# Interface substitutions in a minibinder against a bacterial glutaredoxin family protein

Target, a bacterial glutaredoxin family protein: MTSILKPKVYMKSTCPFCFKFLLFLSEAGLLEQFEIISADGNDDAEMDKYREFLQEETGQAASFPTVEIAPGEYLADSDVLIDYFAAKHEIDKTSLQTLAYYLQGPFKAQISLFKENRALKEQLGS

Starting design, a 64-residue minibinder: MSDREIKLIQLIQEMREEFKQLKYNYRQYKIETGEDDEEEAEKAYEAIWSAEEDAYEKLLELIQ

Modelled complex:
């Protein structure tokens, strides 16, 4: 074990990339090994608090999800995190049918709608 | 139901609420840009709503 402490997942409650990672952990049987620190994505003050904390700890702009994989060592990006923990725990990612369903359905739809809304909003102004 | 399953279900409901807001905003933006009239925008909104609610209900079944 490269870490004695339970790894901490810093996540944003409304984020489909955060849910992607948590769903992976759950379906892989790993979720109980993590401490989940969930910020309310609709609470600007809470989000700013965690962005500042992560920026101080990592020296980079905060992103979600981010995992403290060892004391003082952080890893970000949901795909990077899935690859890291799948390799570490010898998880066959192709066997994760619930994750596949999420990615092909609700995740894809939500990301597409978010991008389209951003483009429409920019078109409207100002 | 385990504490982990309860947590995932809570997150799904929060994402569903966020998605509802995105769909409502989409409807409003389509009307405001003039791409749709009100009837066209409402029809598109209801179609997106129904399909995604079915997908989230299926996801909940798969997790439980």
């Amino acid at each position: 074990m490269t870490s004695i402490l339970k790894p901490k997942v810093y996540m944003k409650s409304t984020c489909p990339f955060c849910f992607k990672f948590l769903l992976f952990l759950s379906e892989a049987g790993l979720l109980e090994q993590f401490e989940i620190i969930s910020a309310d994505g609709n609470d600007d003050a809470e989000m700013d608090k965690y962005r500042e904390f992560l920026q101080e700890e990592t020296g980079q702009a905060a992103s979600f999800p981010t995992v403290e994989i060892a004391p003082g060592e952080y890893l970000a990006d949901s795909d990077v995190l899935i690859d890291y923990f799948a390799a570490k725990h010898e998880i066959d990612k192709t066997s994760l049918q619930t994750l596949a369903y999420y990615l092909q359905g609700p995740f894809k739809a939500q990301i597409s709608l978010f991008k389209e809304n951003r483009a429409l909003k920019e078109q409207l102004g100002s | 139901m385990s504490d982990r399953e309860i947590k995932l279900i809570q997150l799904i409901q929060e994402m569903r609420e966020e998605f509802k807001q995105l769909k409502y905003n989409y409807r409003q933006y389509k009307i405001e840009t003039g791409e749709d009239d009100e009837e066209e925008a409402e029809k598109a909104y209801e179609a997106i709503w129904s399909a995604e609610e079915d997908a989230y209900e299926k996801l909940l079944e798969l997790i439980q």

The site was largely helical. The binder's first helix ran from target Thr14, Phe19, Leu22 and Ser26 to the C-terminal stretch between Gln110 and Leu124, while its second helix lay against target Thr98, Tyr101, Tyr102 and Pro106. All structures and outcomes here are model predictions, untested by experiment. Each trial made substitutions in the binder and was compared with the baseline, the best design up to that point.

## Contacts on both binder helices

In trial 1, with leucine 8 to threonine and leucine 59 to alanine, predicted affinity fell sharply. Binder Thr8 hydrogen-bonded to target Ser26, where leucine had packed. Binder Ala59 kept target Tyr101 but lost Thr98 and Tyr102. The new polar contacts may not have compensated for the lost packing, and the starting design remained the baseline.

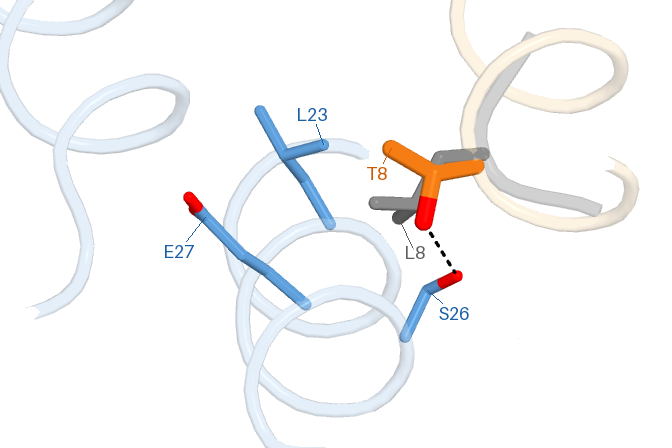
Leucine 8 to threonine near target Leu23, Ser26 and Glu27, with the old binder laid onto the new pose; close-ups show old side chains in gray, new ones in orange and target residues in blue. Each close-up shows one of several predicted models, with close polar atoms joined by dashes; some don't hold up in repeat predictions, and the text doesn't count them.

Under glutamate 52 to phenylalanine and leucine 59 to glutamine, in trial 2, predicted binding was essentially unaffected, and neither was kept. Binder Phe52 only grazed target Pro106, Ala109 and Gln110, where glutamate had made no steady contact. Binder Gln59 still packed against target Tyr101 and Tyr102 and hydrogen-bonded to the backbone of Thr98 and Tyr102, suggesting that this position could accommodate a polar group.

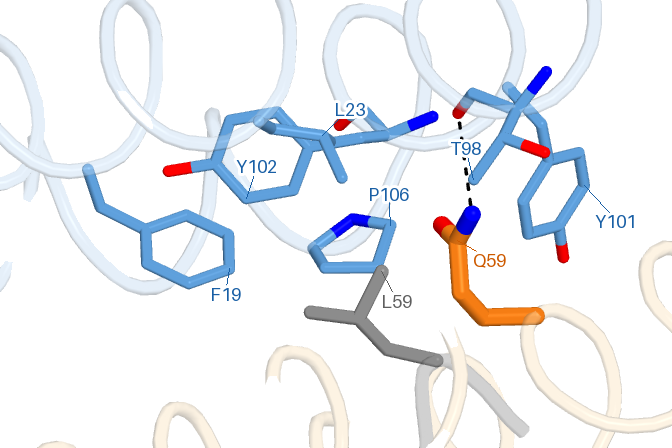
Leucine 59 to glutamine among target Thr98, Tyr101 and Tyr102.

Trial 3, leucine 8 to tyrosine with leucine 59 to tyrosine, performed far worse than the baseline in the predictions. The leucines had rested on target Ser26 and the Tyr101 patch, respectively. Larger rings may have crowded these surfaces, but the variant could not be placed reliably enough to tell.

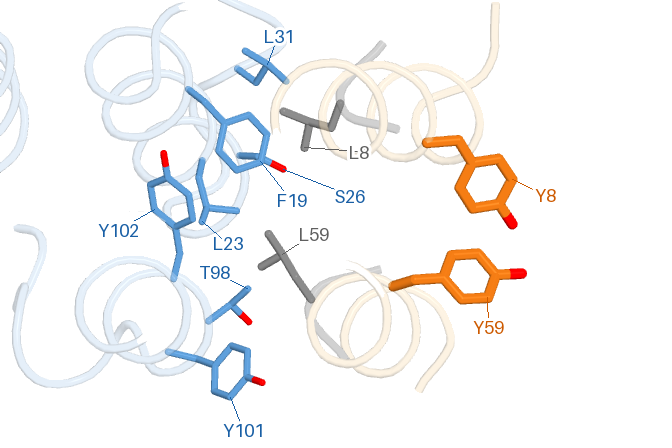
Both tyrosine substitutions laid onto the earlier pose, near target Ser26, Tyr101 and Tyr102.

For trial 4, phenylalanine 19 to aspartate with tyrosine 29 to tryptophan, binding was expected to be weaker than the baseline's. Binder Trp29 kept tyrosine's contacts with target Asn117, Leu120, Lys121 and Leu124. Binder Asp19 replaced ring packing on target Gln110 with a hydrogen bond. Stripping water from a carboxylate is costly, so aspartate was the likelier, though unproven, cause.

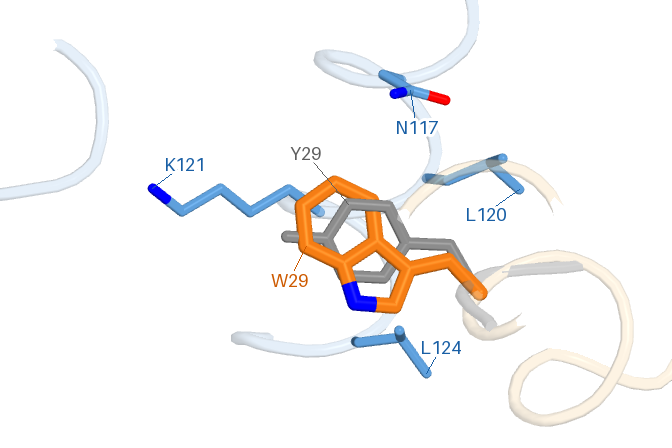
Tyrosine 29 to tryptophan beside target Asn117, Leu120, Lys121 and Leu124, with the old binder laid onto the new pose.

## The target's Phe19 region and helical contacts

In trial 5, with isoleucine 12 to leucine and threonine 33 to histidine, predicted affinity stayed about where it was. Binder Leu12 reached target Phe19, which isoleucine had not steadily touched, and binder His33 added target Leu120 to threonine's contacts with Gln123 and Leu124. The loss of the salt bridge from binder Lys30 to target Glu116 may have offset these gains. The baseline was unchanged.

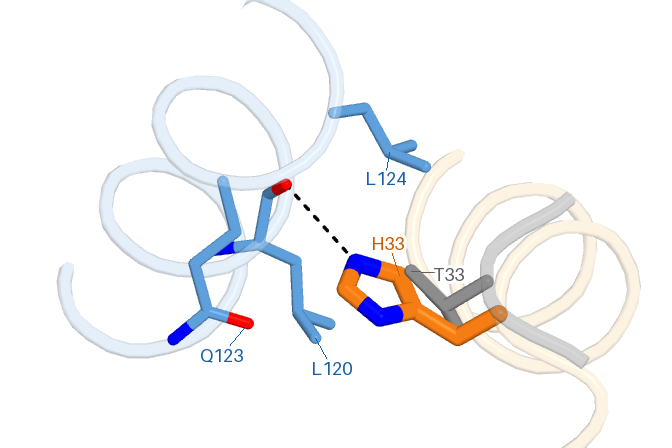
Threonine 33 to histidine beside target Leu120, Gln123 and Leu124.

Under glutamate 18 to glutamine and glutamate 52 to glutamine, in trial 6, predicted binding was worse. Binder residue 18 moved from target Thr14 to Phe19, while binder Gln52 merely brushed target Pro106. Each substitution removed a negative charge, but the contacts did not clearly explain the decline.

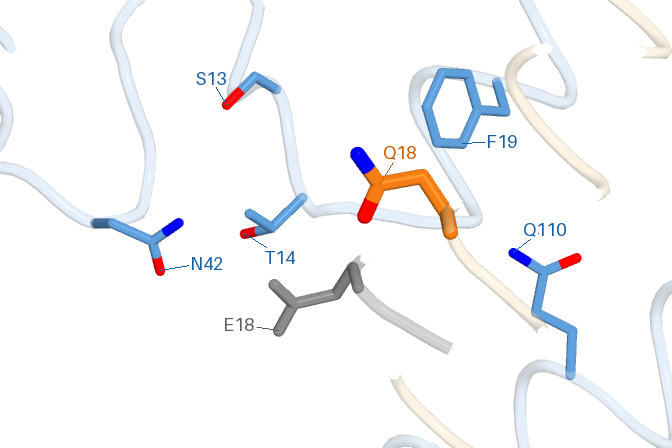
Glutamate 18 to glutamine near target Ser13, Thr14 and Phe19.

Trial 7, leucine 8 to tyrosine with methionine 15 to glutamine, performed worse than the baseline in the model. Binder Tyr8 added target Leu22 to its Ser26 contact, and binder Gln15 stayed on target Phe19 while hydrogen-bonding to Gln110. However, binder Leu59 and Leu62 left target Tyr101, and binder Tyr56 lost its hydrogen bond to target Gln110. Local gains on the first helix apparently came at the expense of the second.

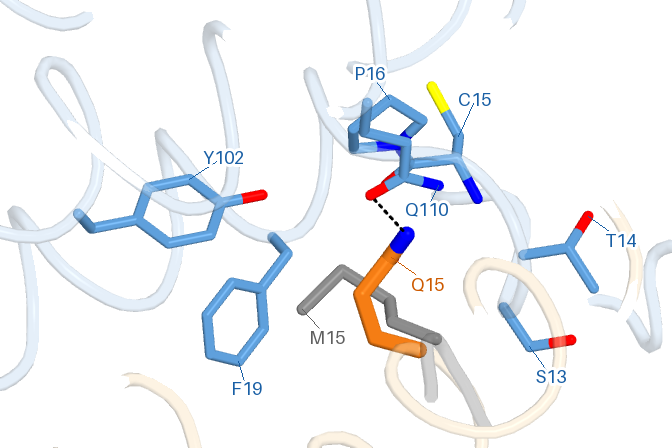
Methionine 15 to glutamine near target Phe19 and Gln110.

For trial 8, leucine 59 to alanine with leucine 62 to phenylalanine, binding was expected to be much weaker than the baseline's. Both leucines had packed on target Tyr101. Shrinking one while enlarging the other may have spoiled that fit, although the modelled pose was too uncertain to show how.

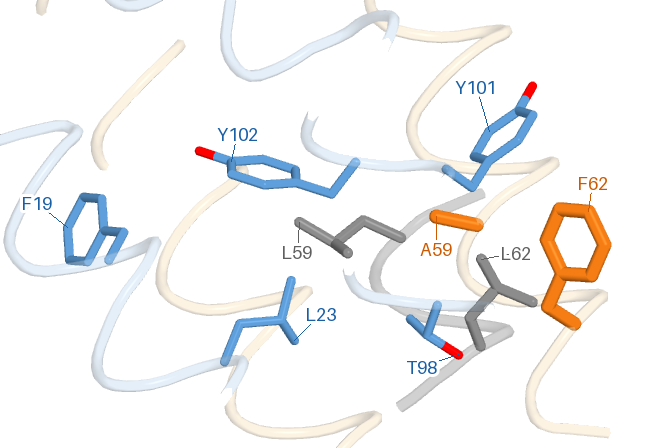
Leucine 59 to alanine and leucine 62 to phenylalanine near target Thr98, Tyr101 and Tyr102.

## The target's C-terminal helix and Ser13–Ser26 segment

In trial 9, with tyrosine 26 to asparagine and alanine 55 to methionine, predicted affinity rose. Binder Tyr26 had packed across target Leu113, Glu116, Asn117 and Leu120. Asparagine kept Leu113 and hydrogen-bonded to Glu116 and Asn117, its small amide plausibly suiting these polar neighbors. Binder Met55 retained alanine's contact with target Pro106, reached Gly105 and made a backbone hydrogen bond to Tyr101. Binder Glu18 also gained a hydrogen bond to target Thr14. The two contributions could not be separated, and both substitutions entered the new baseline.

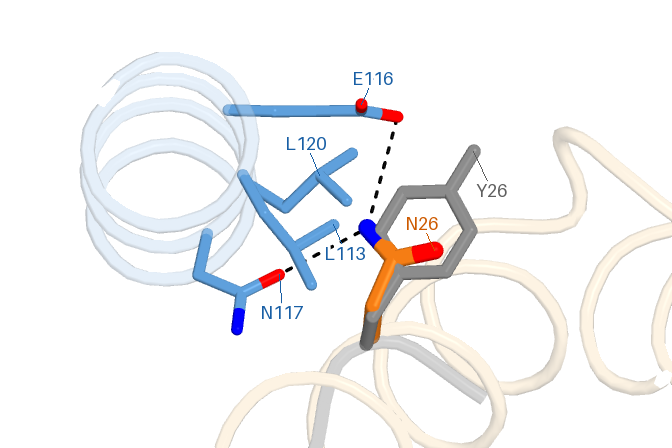
Tyrosine 26 to asparagine among target Leu113, Glu116, Asn117 and Leu120.

Under leucine 8 to threonine and leucine 11 to isoleucine, in trial 10, predicted binding was worse. In the new baseline, binder Leu8 packed on target Phe19 and Leu22, and binder Leu11 on target Met11 and Phe19. Threonine instead hydrogen-bonded to target Ser26, and isoleucine touched only target Leu22. These beta-branched residues, generally less favorable in helices, may have covered the hydrophobic patch less well.

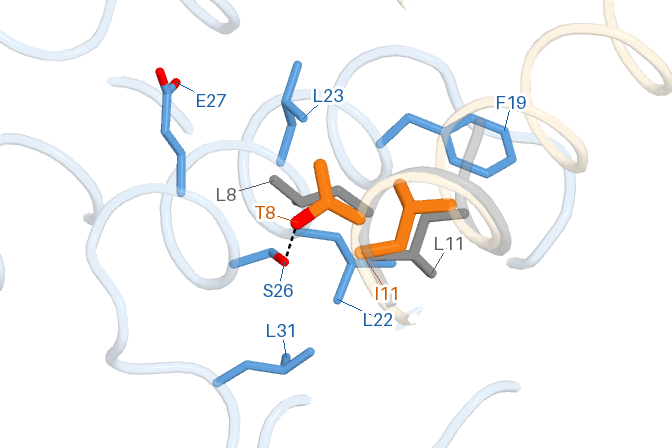
Leucine 11 to isoleucine and leucine 8 to threonine near target Phe19, Leu22 and Ser26, with the old binder laid onto the new pose.

Trial 11, glutamate 32 to alanine with threonine 33 to glutamine, was predicted to perform worse than the baseline. Binder Ala32 lost glutamate's packing on target Leu124. Binder Gln33 kept target Gln123 and Leu124 and added hydrogen bonds to Gln123 and the Leu120 backbone. Such bonds compete with water and may have been worth less than the lost packing.

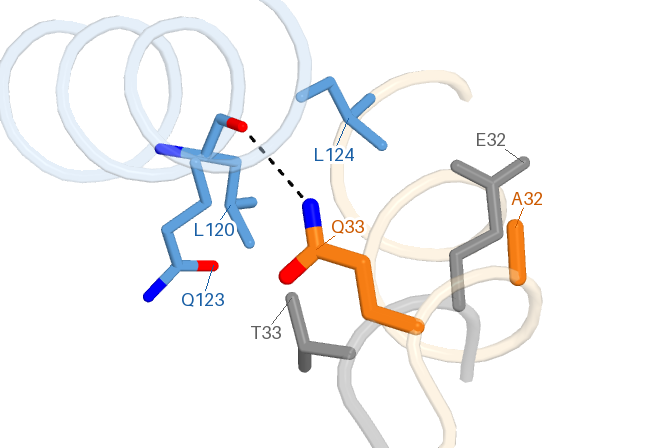
Threonine 33 to glutamine and glutamate 32 to alanine beside target Leu120, Gln123 and Leu124.

For trial 12, glutamate 18 to leucine with leucine 22 to alanine, binding was expected to be weaker than the baseline's. Binder Leu18 could not keep the hydrogen bond to target Thr14 and only skimmed Ser13. Binder Ala22 preserved the contacts with target Leu113 and Phe114 and the backbone bond to Asn117, but a methyl group presumably buried less surface.

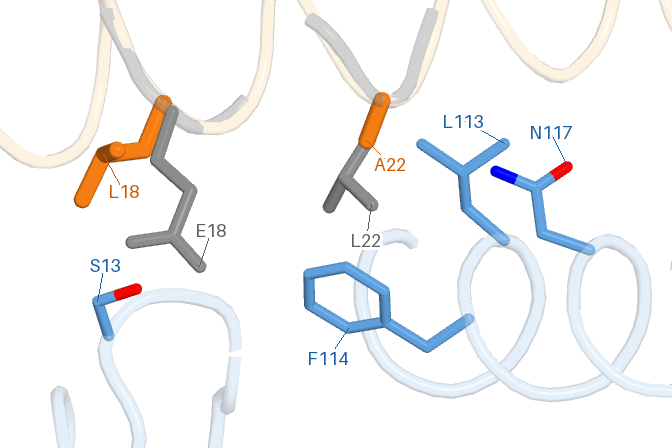
Leucine 22 to alanine and glutamate 18 to leucine near target Ser13, Leu113, Phe114 and Asn117, with the old binder laid onto the new pose.

In trial 13, with glutamate 14 to arginine and lysine 23 to tyrosine, predicted affinity fell. Binder Arg14 lost the hydrogen bond to target Ser13 and found no steady partner, while binder Tyr23 packed on target Leu113 as lysine had. Binder Leu8 also left target Phe19 and Leu22. A new salt bridge from binder Lys7 to target Glu32 apparently did not make up for these losses.

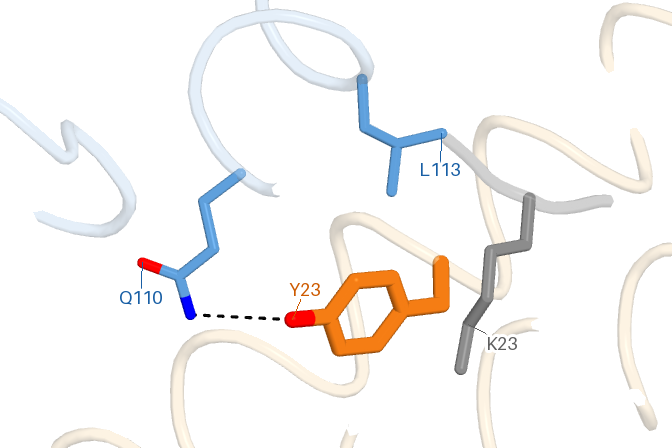
Lysine 23 to tyrosine beside target Gln110 and Leu113.

## The binder loop and flanking helices

Under glutamate 35 to lysine and leucine 59 to alanine, in trial 14, predicted binding was better. Binder Glu35, in the loop, had lain close to the like-charged target Glu116; lysine removed that pairing and hydrogen-bonded to target Gln123. Binder Ala59 gave up target Phe19, Tyr101 and Tyr102, retaining only a faint contact with Thr98, and the pose shifted. Because Ala59 had accompanied large predicted losses in trials 1 and 8, relief of repulsion was the more plausible explanation, though Met55 may also have made leucine dispensable. Both substitutions were carried forward.

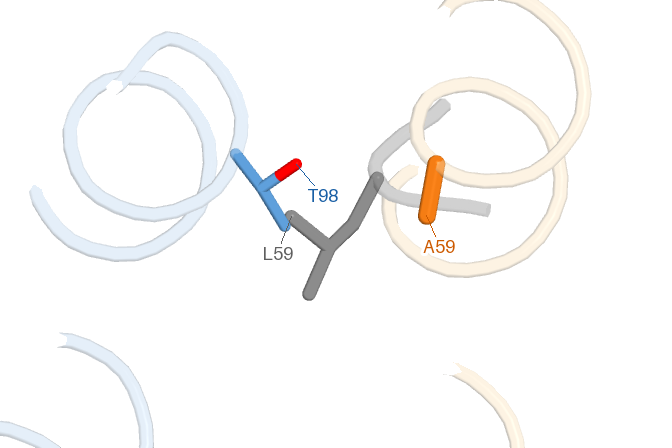
Leucine 59 to alanine near target Thr98, with the old binder laid onto the new pose.

Trial 15, isoleucine 12 to lysine with phenylalanine 19 to leucine, performed far worse than this baseline in the model. Binder Ile12 had lightly touched target Phe19 and Thr98, whereas binder Phe19 now packed on target Thr14, Cys15, Pro16 and Gln110. No dependable pose emerged. Losing the broad ring or placing a charge near the hydrophobic patch could each have contributed.

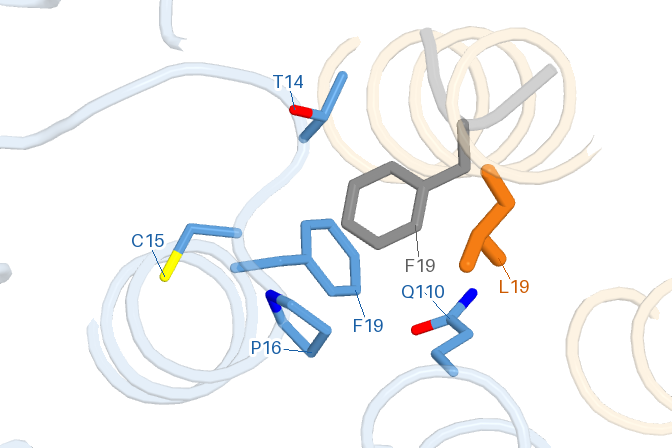
Phenylalanine 19 to leucine laid onto the earlier pose, near target Thr14, Cys15, Pro16 and Gln110.

For trial 16, leucine 22 to methionine with isoleucine 48 to arginine, binding was expected to be much weaker than the baseline's. Binder Met22 kept target Leu113, Phe114 and Asn117 but exchanged Gln110 for Thr14. Binder Arg48 traded packing on target Ala109 and Leu113 for a salt bridge to Glu116. Binder Phe19 also lost target Thr14 and Cys15, suggesting disrupted central packing that the salt bridge could not repay.

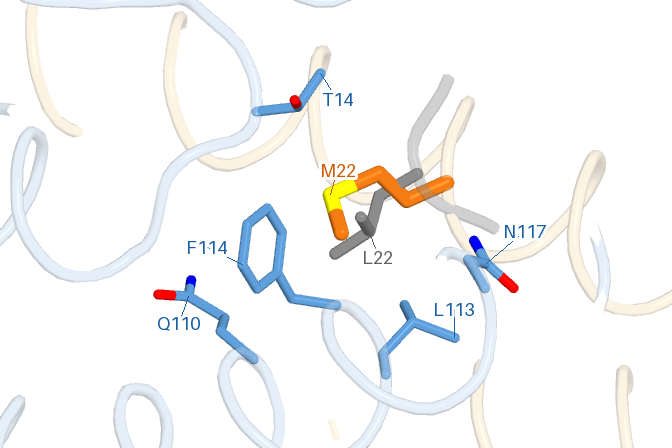
Leucine 22 to methionine among target Thr14, Gln110, Leu113, Phe114 and Asn117.

In trial 17, with lysine 7 to arginine and lysine 30 to leucine, predicted affinity fell steeply. Binder Lys7 had made only marginal contact with target Ser26 and Glu32, whereas binder Lys30 had formed a salt bridge with target Glu116. Leucine cannot pair with that charge, but the pose was uncertain, and the bridge had been lost in trial 5 without a net predicted penalty, so the cause remained open.

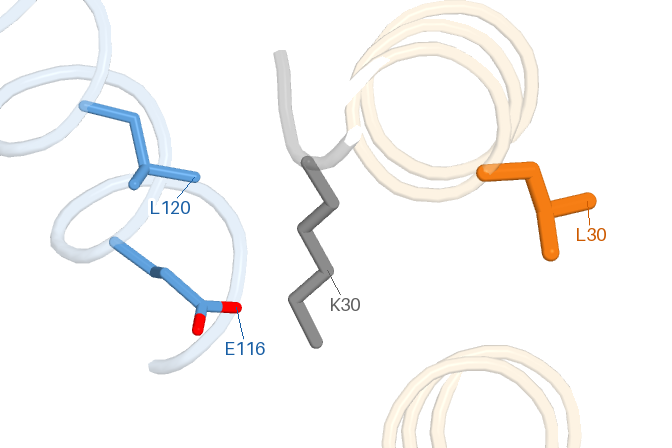
Lysine 30 to leucine laid onto the earlier pose, near target Glu116 and Leu120.

## The whole interface

The best design came from trial 14 and carried tyrosine 26 to asparagine, glutamate 35 to lysine, alanine 55 to methionine and leucine 59 to alanine. It was predicted to bind far better than the starting design, with a confidently modelled interface.

Final design: MSDREIKLIQLIQEMREEFKQLKYNNRQYKIETGKDDEEEAEKAYEAIWSAEEDMYEKALELIQ

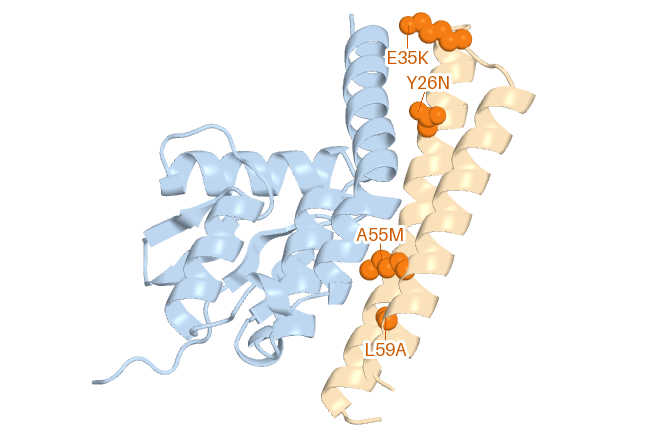
The final complex, with the target in pale blue, the binder in pale orange and side chains that differ from the start as orange spheres.

Because substitutions came in pairs, preferences at single positions remained inferences. The predictions favored a hydrophobic center: binder Leu11 and Met15 on target Phe19, an aromatic ring at binder position 19 against target Thr14 to Pro16, and binder Leu22 and Ile48 around target Leu113. Binder Met55 offered a long, flexible side chain to target Phe19, Leu23, Tyr102 and Pro106, and alanine at binder position 59 was tolerated in that setting. Binder Tyr29, Glu32 and Thr33 covered the helix end around target Leu124.

Around this center, the predictions favored matched polar groups: binder Glu18 at target Thr14, a small amide at binder position 26 for target Glu116 and Asn117, and lysines at binder positions 30 and 35 for target Glu116 and Gln123, respectively. They disfavored negative charge at binder position 35, threonine or tyrosine in place of binder Leu8, and giving up central packing for an added hydrogen bond or salt bridge.